An arginine near the end of a target helix stands out at this site, ringed by the binder's glutamates and lying beside a flat, alanine-rich patch. The target is bacterial 2-amino-4-hydroxy-6-hydroxymethyldihydropteridine pyrophosphokinase, an enzyme of folate synthesis, and its partner is a helical minibinder of 66 residues.

Target sequence: MATVYLGLGANLGDRRANLDAALAALRAHPRIRVLAVSSFIDTAPAGGPPGQPAYLNGAACIETDLEPQTLLEECKRIERALGRTGGGPRWGPRPADLDILLYDQRIVDEPDLVIPHLGLRERRFVLVPLAQIAPDARDPVTGLSIRELAAGVEESG

Starting design: SLDGLSPEELDRLLREIFREDPEFWGRILALIKAGGEEAGRALVKGLKVKSVEELIALLEELLADQ

Structure prediction before any mutation:
């Protein structure tokens, strides 16, 4: 069993309902247990014109025995299914994003999967909710805790 | 968009959606029936069905085809 942290994001339609649906889909998987979910924060779009849709962002802690690539495939399956529930085409926009932030202390560097997630060390909308549920988890690349990483982006922002 | 579809058009589209991944939707049905009514309400909003009960009925029909 691995401890995994997921980033959650939604910026289309009823953003909270979309995140709740994504969490429900995770909980429905027989090899996934959702252990913790952060509160959600509103995140303004970076650098764009005013009035662009804001994201609702959060983090979840899960336990799974799925390998990283298989877990990625399940996350994409959830995203696609929820895109269809909004009446969209099979390949249309996703109402919810699921990102693998950390998978135990593993480092994965493949063309379609990078763990720790590239945004982990730089993005406030990743670190703030993650620090709520896992302040003492460590980034295996830097050795820093999530609390320490979050403090760094809070000062710069 | 699901808005503005006739009842026949909505039924056809929902069946298409469910049959694209019956194993996934079977997991959703099992969750809802195990007391996940909150999860059912989130999905009802996205699917424009009238109620969680209607969603269960559509999904049960899908599982009967498995």
């Amino acid at each position: 069993m691995a401890t995994v942290y997921l980033g959650l994001g939604a910026n289309l339609g009823d953003r909270r309902a979309n995140l709740d649906a994504a969490l429900a889909a995770l909980r429905a998987h027989p090899r996934i247990r959702v252990l913790a979910v952060s509160s959600f924060i509103d995140t303004a779009p970076a650098g764009g014109p005013p009035g662009q849709p804001a994201y609702l962002n959060g983090a979840a802690c899960i336990e799974t025995d799925l390998e990283p690539q298989t877990l990625l495939e399940e996350c994409k399956r959830i995203e696609r299914a929820l895109g269809r529930t909004g009446g969209g085409p099979r390949w249309g926009p996703r109402p919810a994003d699921l990102d693998i932030l950390l998978y135990d202390q593993r480092i994965v560097d493949e063309p379609d999967l990078v763990i720790p997630h590239l945004g982990l060390r730089e993005r406030r909308f990743v670190l703030v909710p993650l620090a709520q549920i896992a302040p003492d988890a460590r980034d295996p690349v830097t050795g820093l805790s999530i609390r320490e990483l979050a403090a760094g982006v809070e000062e710069s922002g | 968009s699901l808005d503005g579809l006739s009842p026949e058009e909505l039924d056809r589209l929902l069946r298409e959606i469910f049959r694209e991944d019956p194993e996934f939707w079977g997991r959703i049905l099992a969750l809802i029936k195990a007391g996940g009514e909150e999860a059912g309400r989130a999905l009802v909003k996205g699917l424009k069905v009238k109620s969680v009960e209607e969603l269960i009925a559509l999904l049960e029909e899908l599982l009967a085809d498995q």

Every structure and outcome here is computed, with no measurement behind it. Each candidate makes one mutation in the best design so far and is compared with that design.

## Phenylalanine at 43

True or false: with phenylalanine in place of Leu43, the binder holds the target less tightly.

Result: True, it is predicted to bind far less tightly. The leucine, in binder helix 3, rests on target Ala21, whereas the candidate has no reliable placement. The ring is probably too bulky for so close a fit.

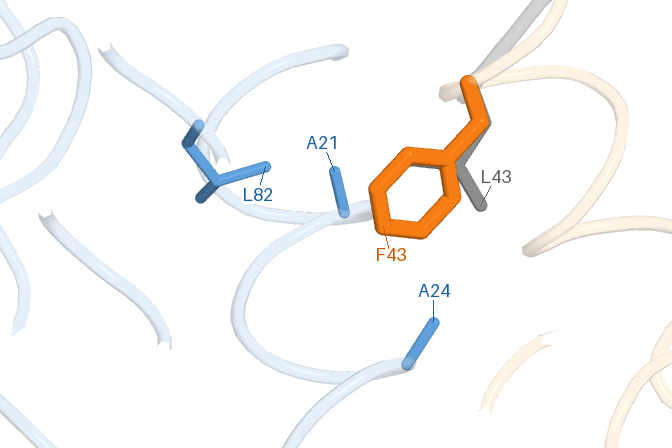
Phenylalanine (orange, new) in place of Leu43 (gray, old), with target Ala21, Ala24 and Leu82 in blue. Only one of the repeated predictions is pictured each time, with dashes for its possible hydrogen bonds; the text goes by what most predictions agree on, which may be fewer bonds.

## Methionine at 55

How does methionine in place of Leu55 affect the thermodynamic favourability of binding?

Result: Computed favourability drops sharply, and no convincing complex forms. Leu55, in binder helix 4, has no steady contact with the target, so the interface offers no explanation. The binder's own fold may suffer.

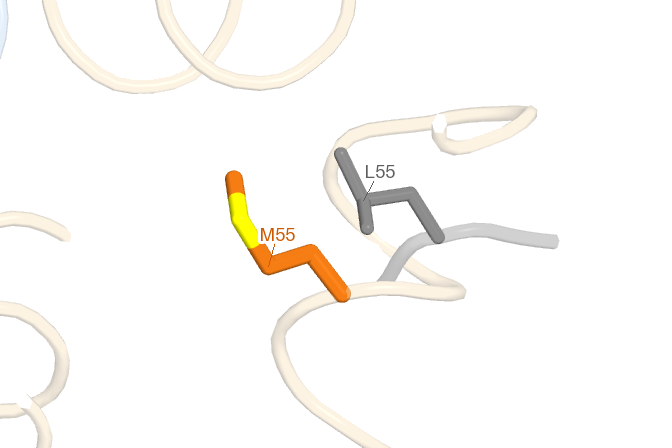
Methionine in place of Leu55, with no target residue near enough to draw.

## Glycine at 45

What verdict would you give glycine in place of Lys45?

Result: Unfavourable; predicted binding falls steeply. The lysine forms a salt bridge with target Asp14, and the candidate's position is uncertain. Besides removing the charge, flexible glycine may loosen binder helix 3.

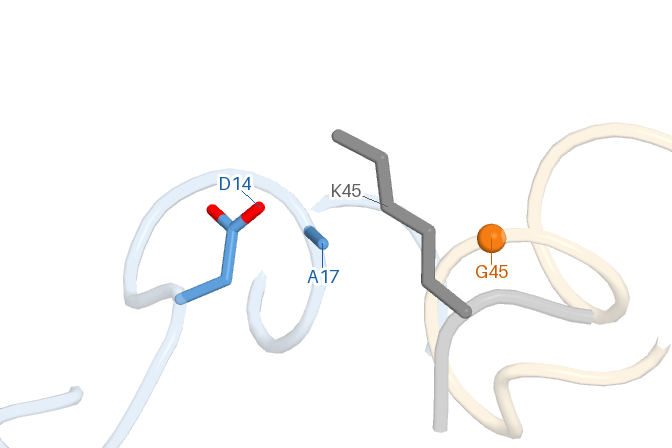
Glycine in place of Lys45, near target Asp14 and Ala17.

## Glutamine at 27

Claim: glutamine in place of the binder's Arg27 makes a better binder. Agree or disagree?

Result: Disagree; it is predicted to bind far worse. From helix 2, the arginine lies against target Ala28 and His29 and pairs with Glu74, though it sits near the like charge of Arg77. Glutamine yields no dependable pose, perhaps because it gives up the salt bridge without adding packing surface.

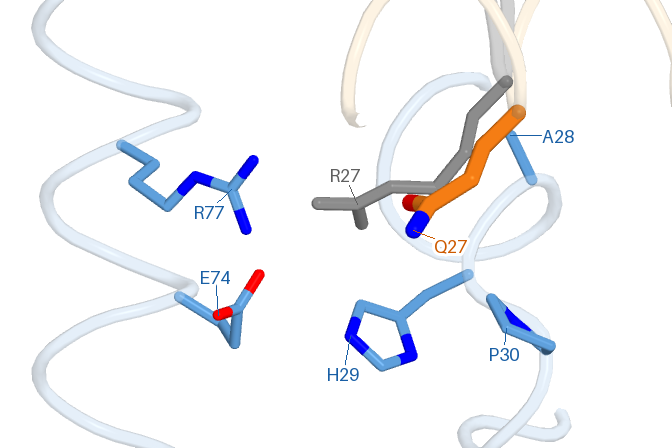
Glutamine in place of Arg27, with target Ala28, His29, Pro30, Glu74 and Arg77.

## Tryptophan at 20

True or false: tryptophan in place of Glu20 weakens binding.

Result: True, modelled binding is much weaker, with no settled arrangement. The glutamate, in binder helix 1, forms salt bridges with target Arg84 and Arg90. A large neutral ring presumably makes a poor substitute between these positive charges.

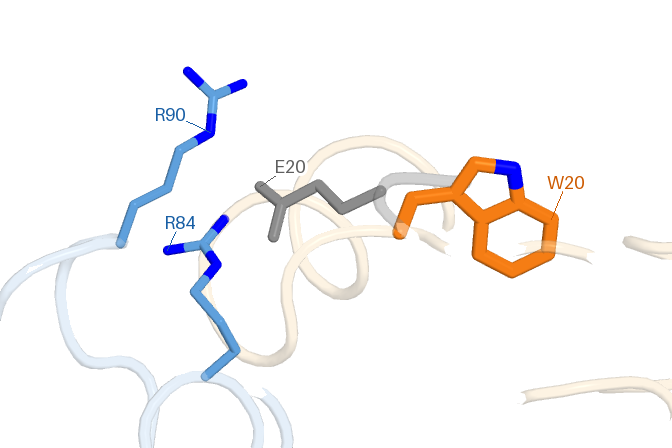
Tryptophan in place of Glu20, laid onto the earlier design's pose beside target Arg84 and Arg90.

## Histidine at 27

What happens to the favourability of binding with histidine in place of the binder's Arg27?

Result: It is predicted to go down. Histidine keeps target Ala28 and reaches Pro30, but loses His29 and the Glu74 salt bridge. Binder Glu20 also stops packing against target Arg90. The small ring apparently recovers too little of what arginine supplies.

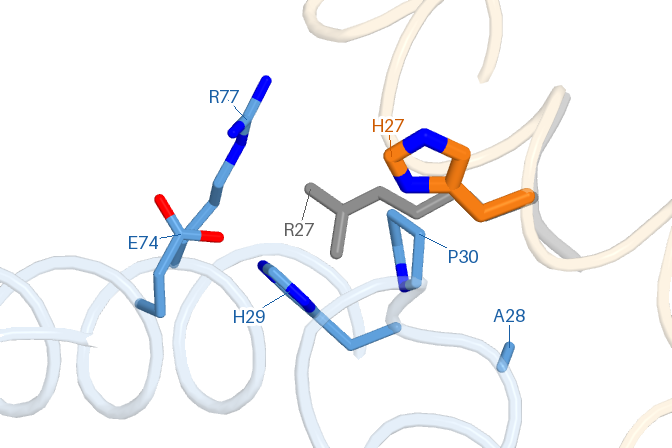
Histidine in place of Arg27, with target Ala28, His29, Pro30, Glu74 and Arg77.

## Serine at 25

How would you judge serine in place of Trp25?

Result: Unfavourable; expected binding is far weaker. The tryptophan, in binder helix 2, leans on target Thr85, while the serine candidate cannot be placed with confidence. Losing so much nonpolar bulk may undermine both that contact and the binder's internal packing.

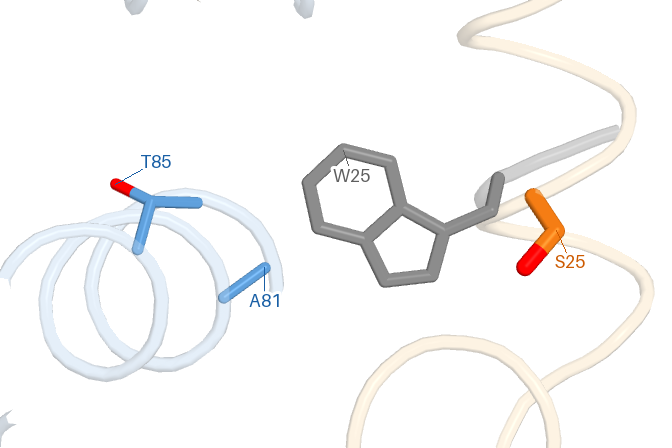
Serine in place of Trp25, laid onto the earlier design's pose near target Ala81 and Thr85.

## Tryptophan at 27

Claim: tryptophan in place of the binder's Arg27 improves binding. Do you agree?

Result: Agree, it is predicted to bind better, and the mutation is carried forward. The ring spreads across target Ala28, His29, Pro30 and Arg77. Broader packing and relief from charge repulsion seem here to outweigh losing the bridge to target Glu74 and binder Glu20's packing against target Arg90.

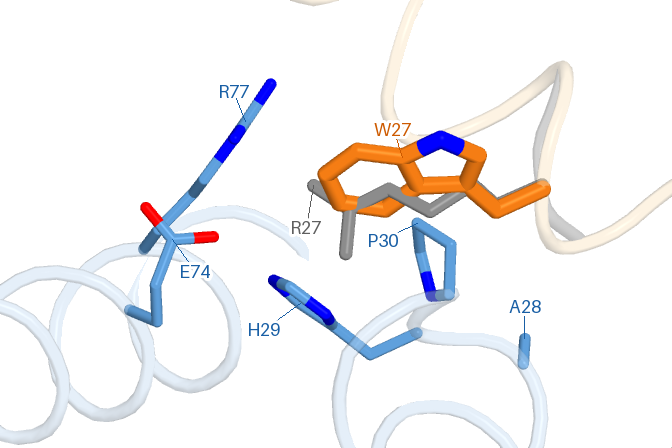
Tryptophan in place of Arg27, with target Ala28, His29, Pro30, Glu74 and Arg77.

## Aspartate at 36

True or false: the candidate with aspartate in place of Gly36 binds less tightly than the best design so far.

Result: False; computed binding is tighter, and the aspartate stays. The glycine, in a binder loop, makes no lasting contact with the target. Aspartate forms a salt bridge with the target's own Arg27, the likely source of the gain.

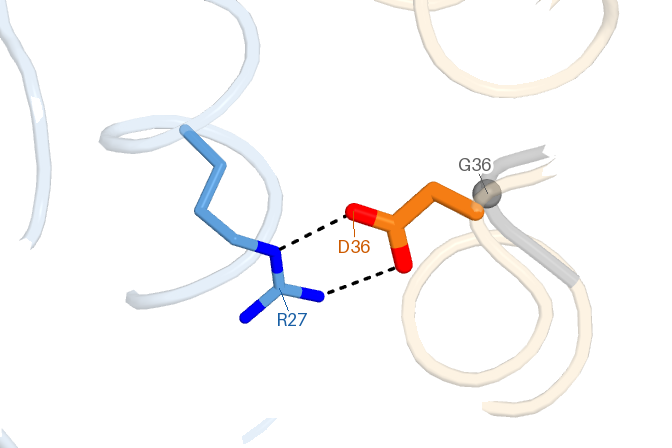
Aspartate in place of Gly36, beside target Arg27.

## Valine at 46

How is the favourability of binding affected by valine in place of Gly46?

Result: Predicted favourability rises greatly, making this the best design so far. Glycine only grazes target Thr85, but valine nestles against Ala17, Ala21 and Thr85, probably filling a gap between the target's helices with nonpolar surface.

Other contacts shift too. Binder Leu43 settles onto target Ala21, while binder Trp25 and Ala39 ease away from target Thr85 and Ala24, respectively, and binder Lys45 loses its bridge to target Asp14.

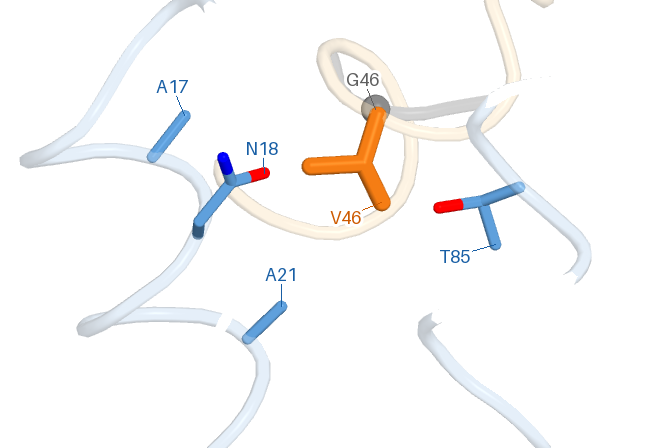
Valine in place of Gly46, with target Ala17, Asn18, Ala21 and Thr85.

## Arginine at 27

What is your verdict on arginine in place of Trp27, now that the binder carries Asp36 and Val46?

Result: Neutral; predicted binding is flat, and tryptophan remains. Arginine keeps target Ala28 and His29 and regains Glu74, but gives up packing on Pro30 and Arg77 and brings like charges together again. Tryptophan's earlier advantage appears to depend on the rest of the interface.

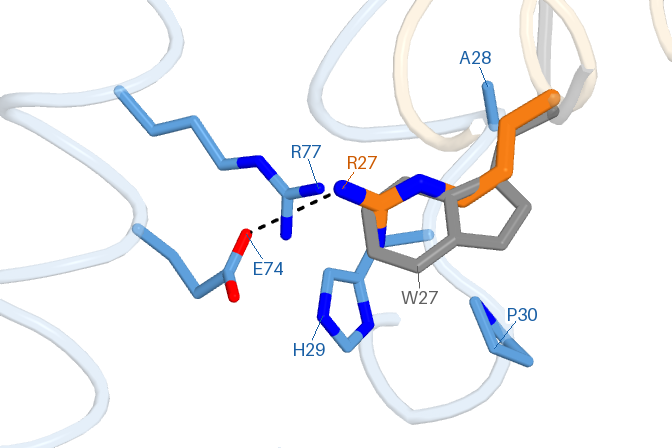
Arginine in place of Trp27, with target Ala28, His29, Pro30, Glu74 and Arg77.

## Arginine at 45

Claim: arginine in place of Lys45 beats the best design so far. Agree or disagree?

Result: Disagree; modelled binding is about equal, so lysine stays. Both side chains touch target Ala17, and arginine also restores the bridge to Asp14. That bridge seems worth little here, which suggests that glycine's earlier cost lies more in helix stability or packing.

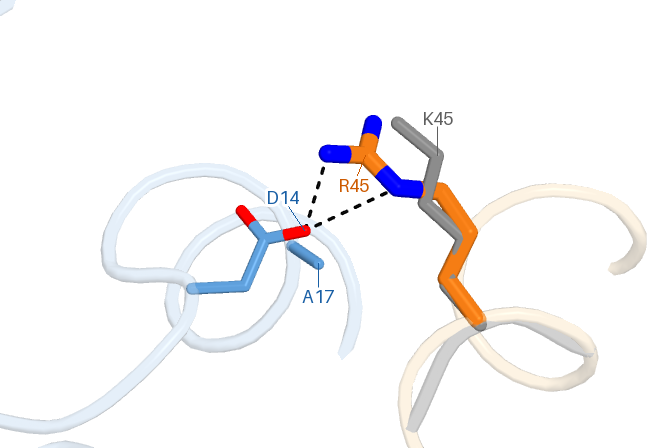
Arginine in place of Lys45, near target Asp14 and Ala17.

## Arginine at 39

True or false: arginine in place of Ala39 loosens the binder's grip.

Result: True, predicted binding is far weaker. The alanine, in binder helix 3, just brushes target Ala24 and Arg27, and the candidate finds no trustworthy fit. A long positive side chain probably crowds the target helix and may repel its arginine.

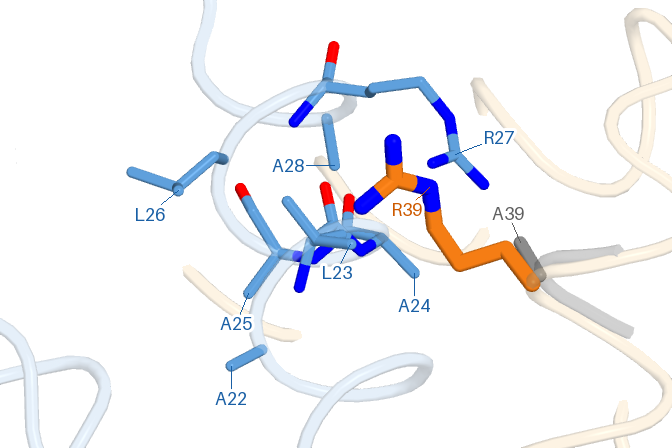
Arginine in place of Ala39, laid onto the earlier design's pose against target residues Ala22 through Ala28.

## Aspartate at 20

Does aspartate in place of Glu20 change how favourable binding is?

Result: Computed favourability is essentially unaffected, and glutamate is retained. Glutamate both packs and pairs with target Arg84, whereas aspartate bridges to Arg84 and Arg90 without that packing. Given the tryptophan result here, negative charge seems to matter more than exact length.

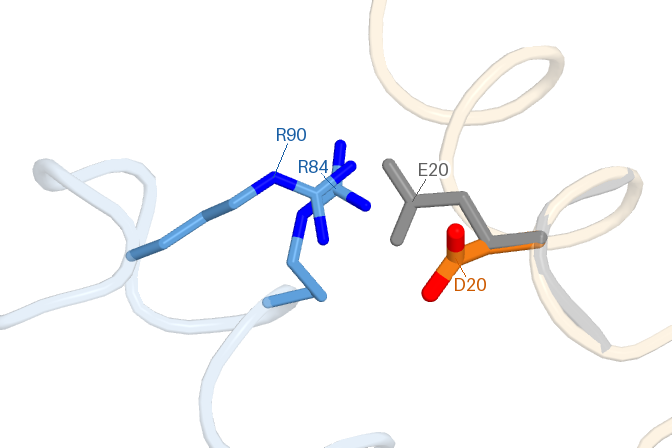
Aspartate in place of Glu20, with target Arg84 and Arg90.

## Asparagine at 1

What verdict does asparagine in place of Ser1 deserve?

Result: Neutral; expected binding holds level, and serine stays. The binder's first residue skims target Gly86 and Gly87, and asparagine extends this to Gly88. Such glancing contacts from a chain end probably contribute little.

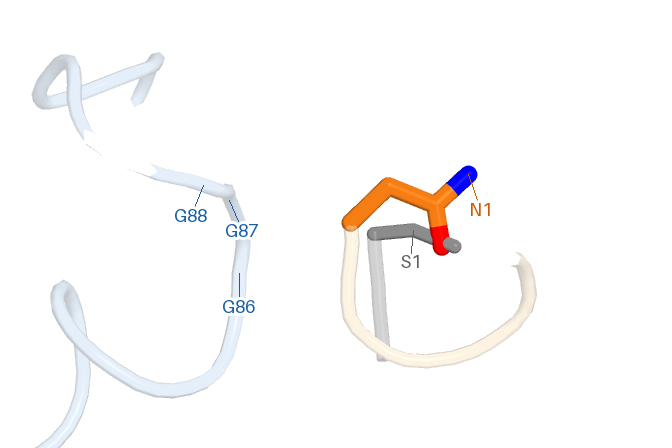
Asparagine in place of Ser1, near target Gly86, Gly87 and Gly88.

## Arginine at 38

Claim: arginine in place of Glu38 gives a better binder. Would you agree?

Result: Disagree; predicted binding is about the same, and the mutation is set aside. The glutamate, in binder helix 3, hardly reaches target Arg27. Arginine approaches the like charge of target Arg16, while binder Ala39 regains packing on target Ala24. These effects may cancel, or both may be small.

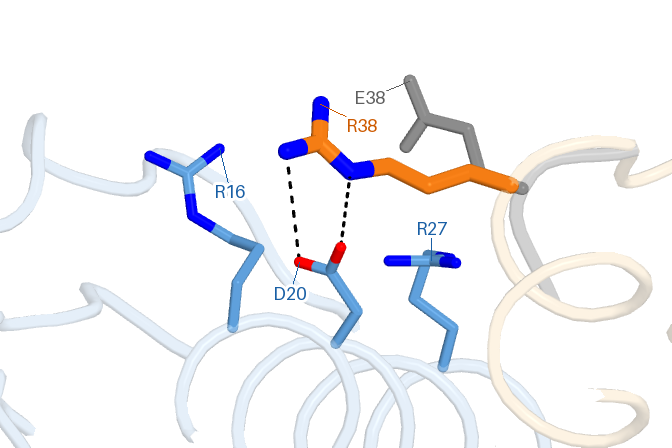
Arginine in place of Glu38, with target Arg16, Asp20 and Arg27.

## Threonine at 13

True or false: threonine in place of Leu13 makes binding less tight.

Result: False; modelled binding is roughly equal, and leucine is kept. From binder helix 1 it only lightly touches target Arg84 and Gly87. Threonine makes no steady contact, so those touches appear dispensable.

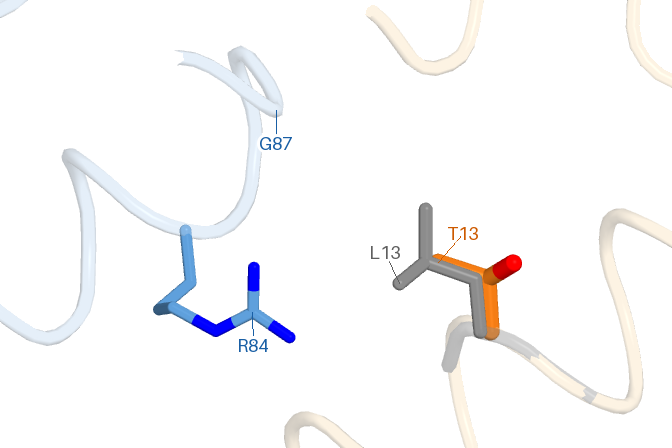
Threonine in place of Leu13, near target Arg84 and Gly87.

## What does this target want?

The best design overall has tryptophan in place of Arg27, aspartate in place of Gly36 and valine in place of Gly46. It is predicted to bind far better than the start, with a confidently modelled interface.

Final sequence: SLDGLSPEELDRLLREIFREDPEFWGWILALIKAGDEEAGRALVKVLKVKSVEELIALLEELLADQ

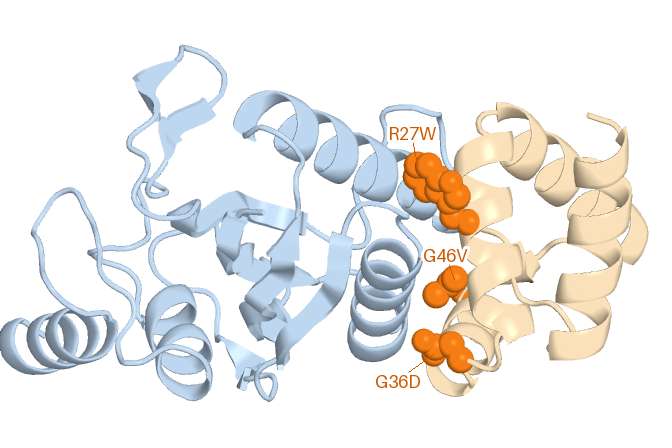
The final complex, with the target pale blue, the binder pale orange and its changed side chains, Trp27, Asp36 and Val46, as orange spheres.

The predictions favour a closely fitted nonpolar centre. Binder Phe24 covers target Ala25, Ile78 and Ala81, while binder Ile28, Leu31, Ala42 and Leu43 line the target's alanine-rich helix. Valine at binder position 46 brings the largest gain and joins Leu47 against target Thr85. At binder position 27, tryptophan or arginine is preferred to glutamine or histidine.

Around that centre, the predictions favour acidic side chains facing the target's arginines: binder Glu16 and either acid at position 20 for Arg84, binder Asp21 and Glu23 for Arg77, and binder Asp36 for Arg27. Binder positions 1, 13 and 38 tolerate the mutations tried.

They disfavour bulky replacements for the binder's Glu20, Ala39 and Leu43, as well as glycine at 45 or 46. They also favour keeping binder Trp25 and Leu55, which may support the fold that presents this surface.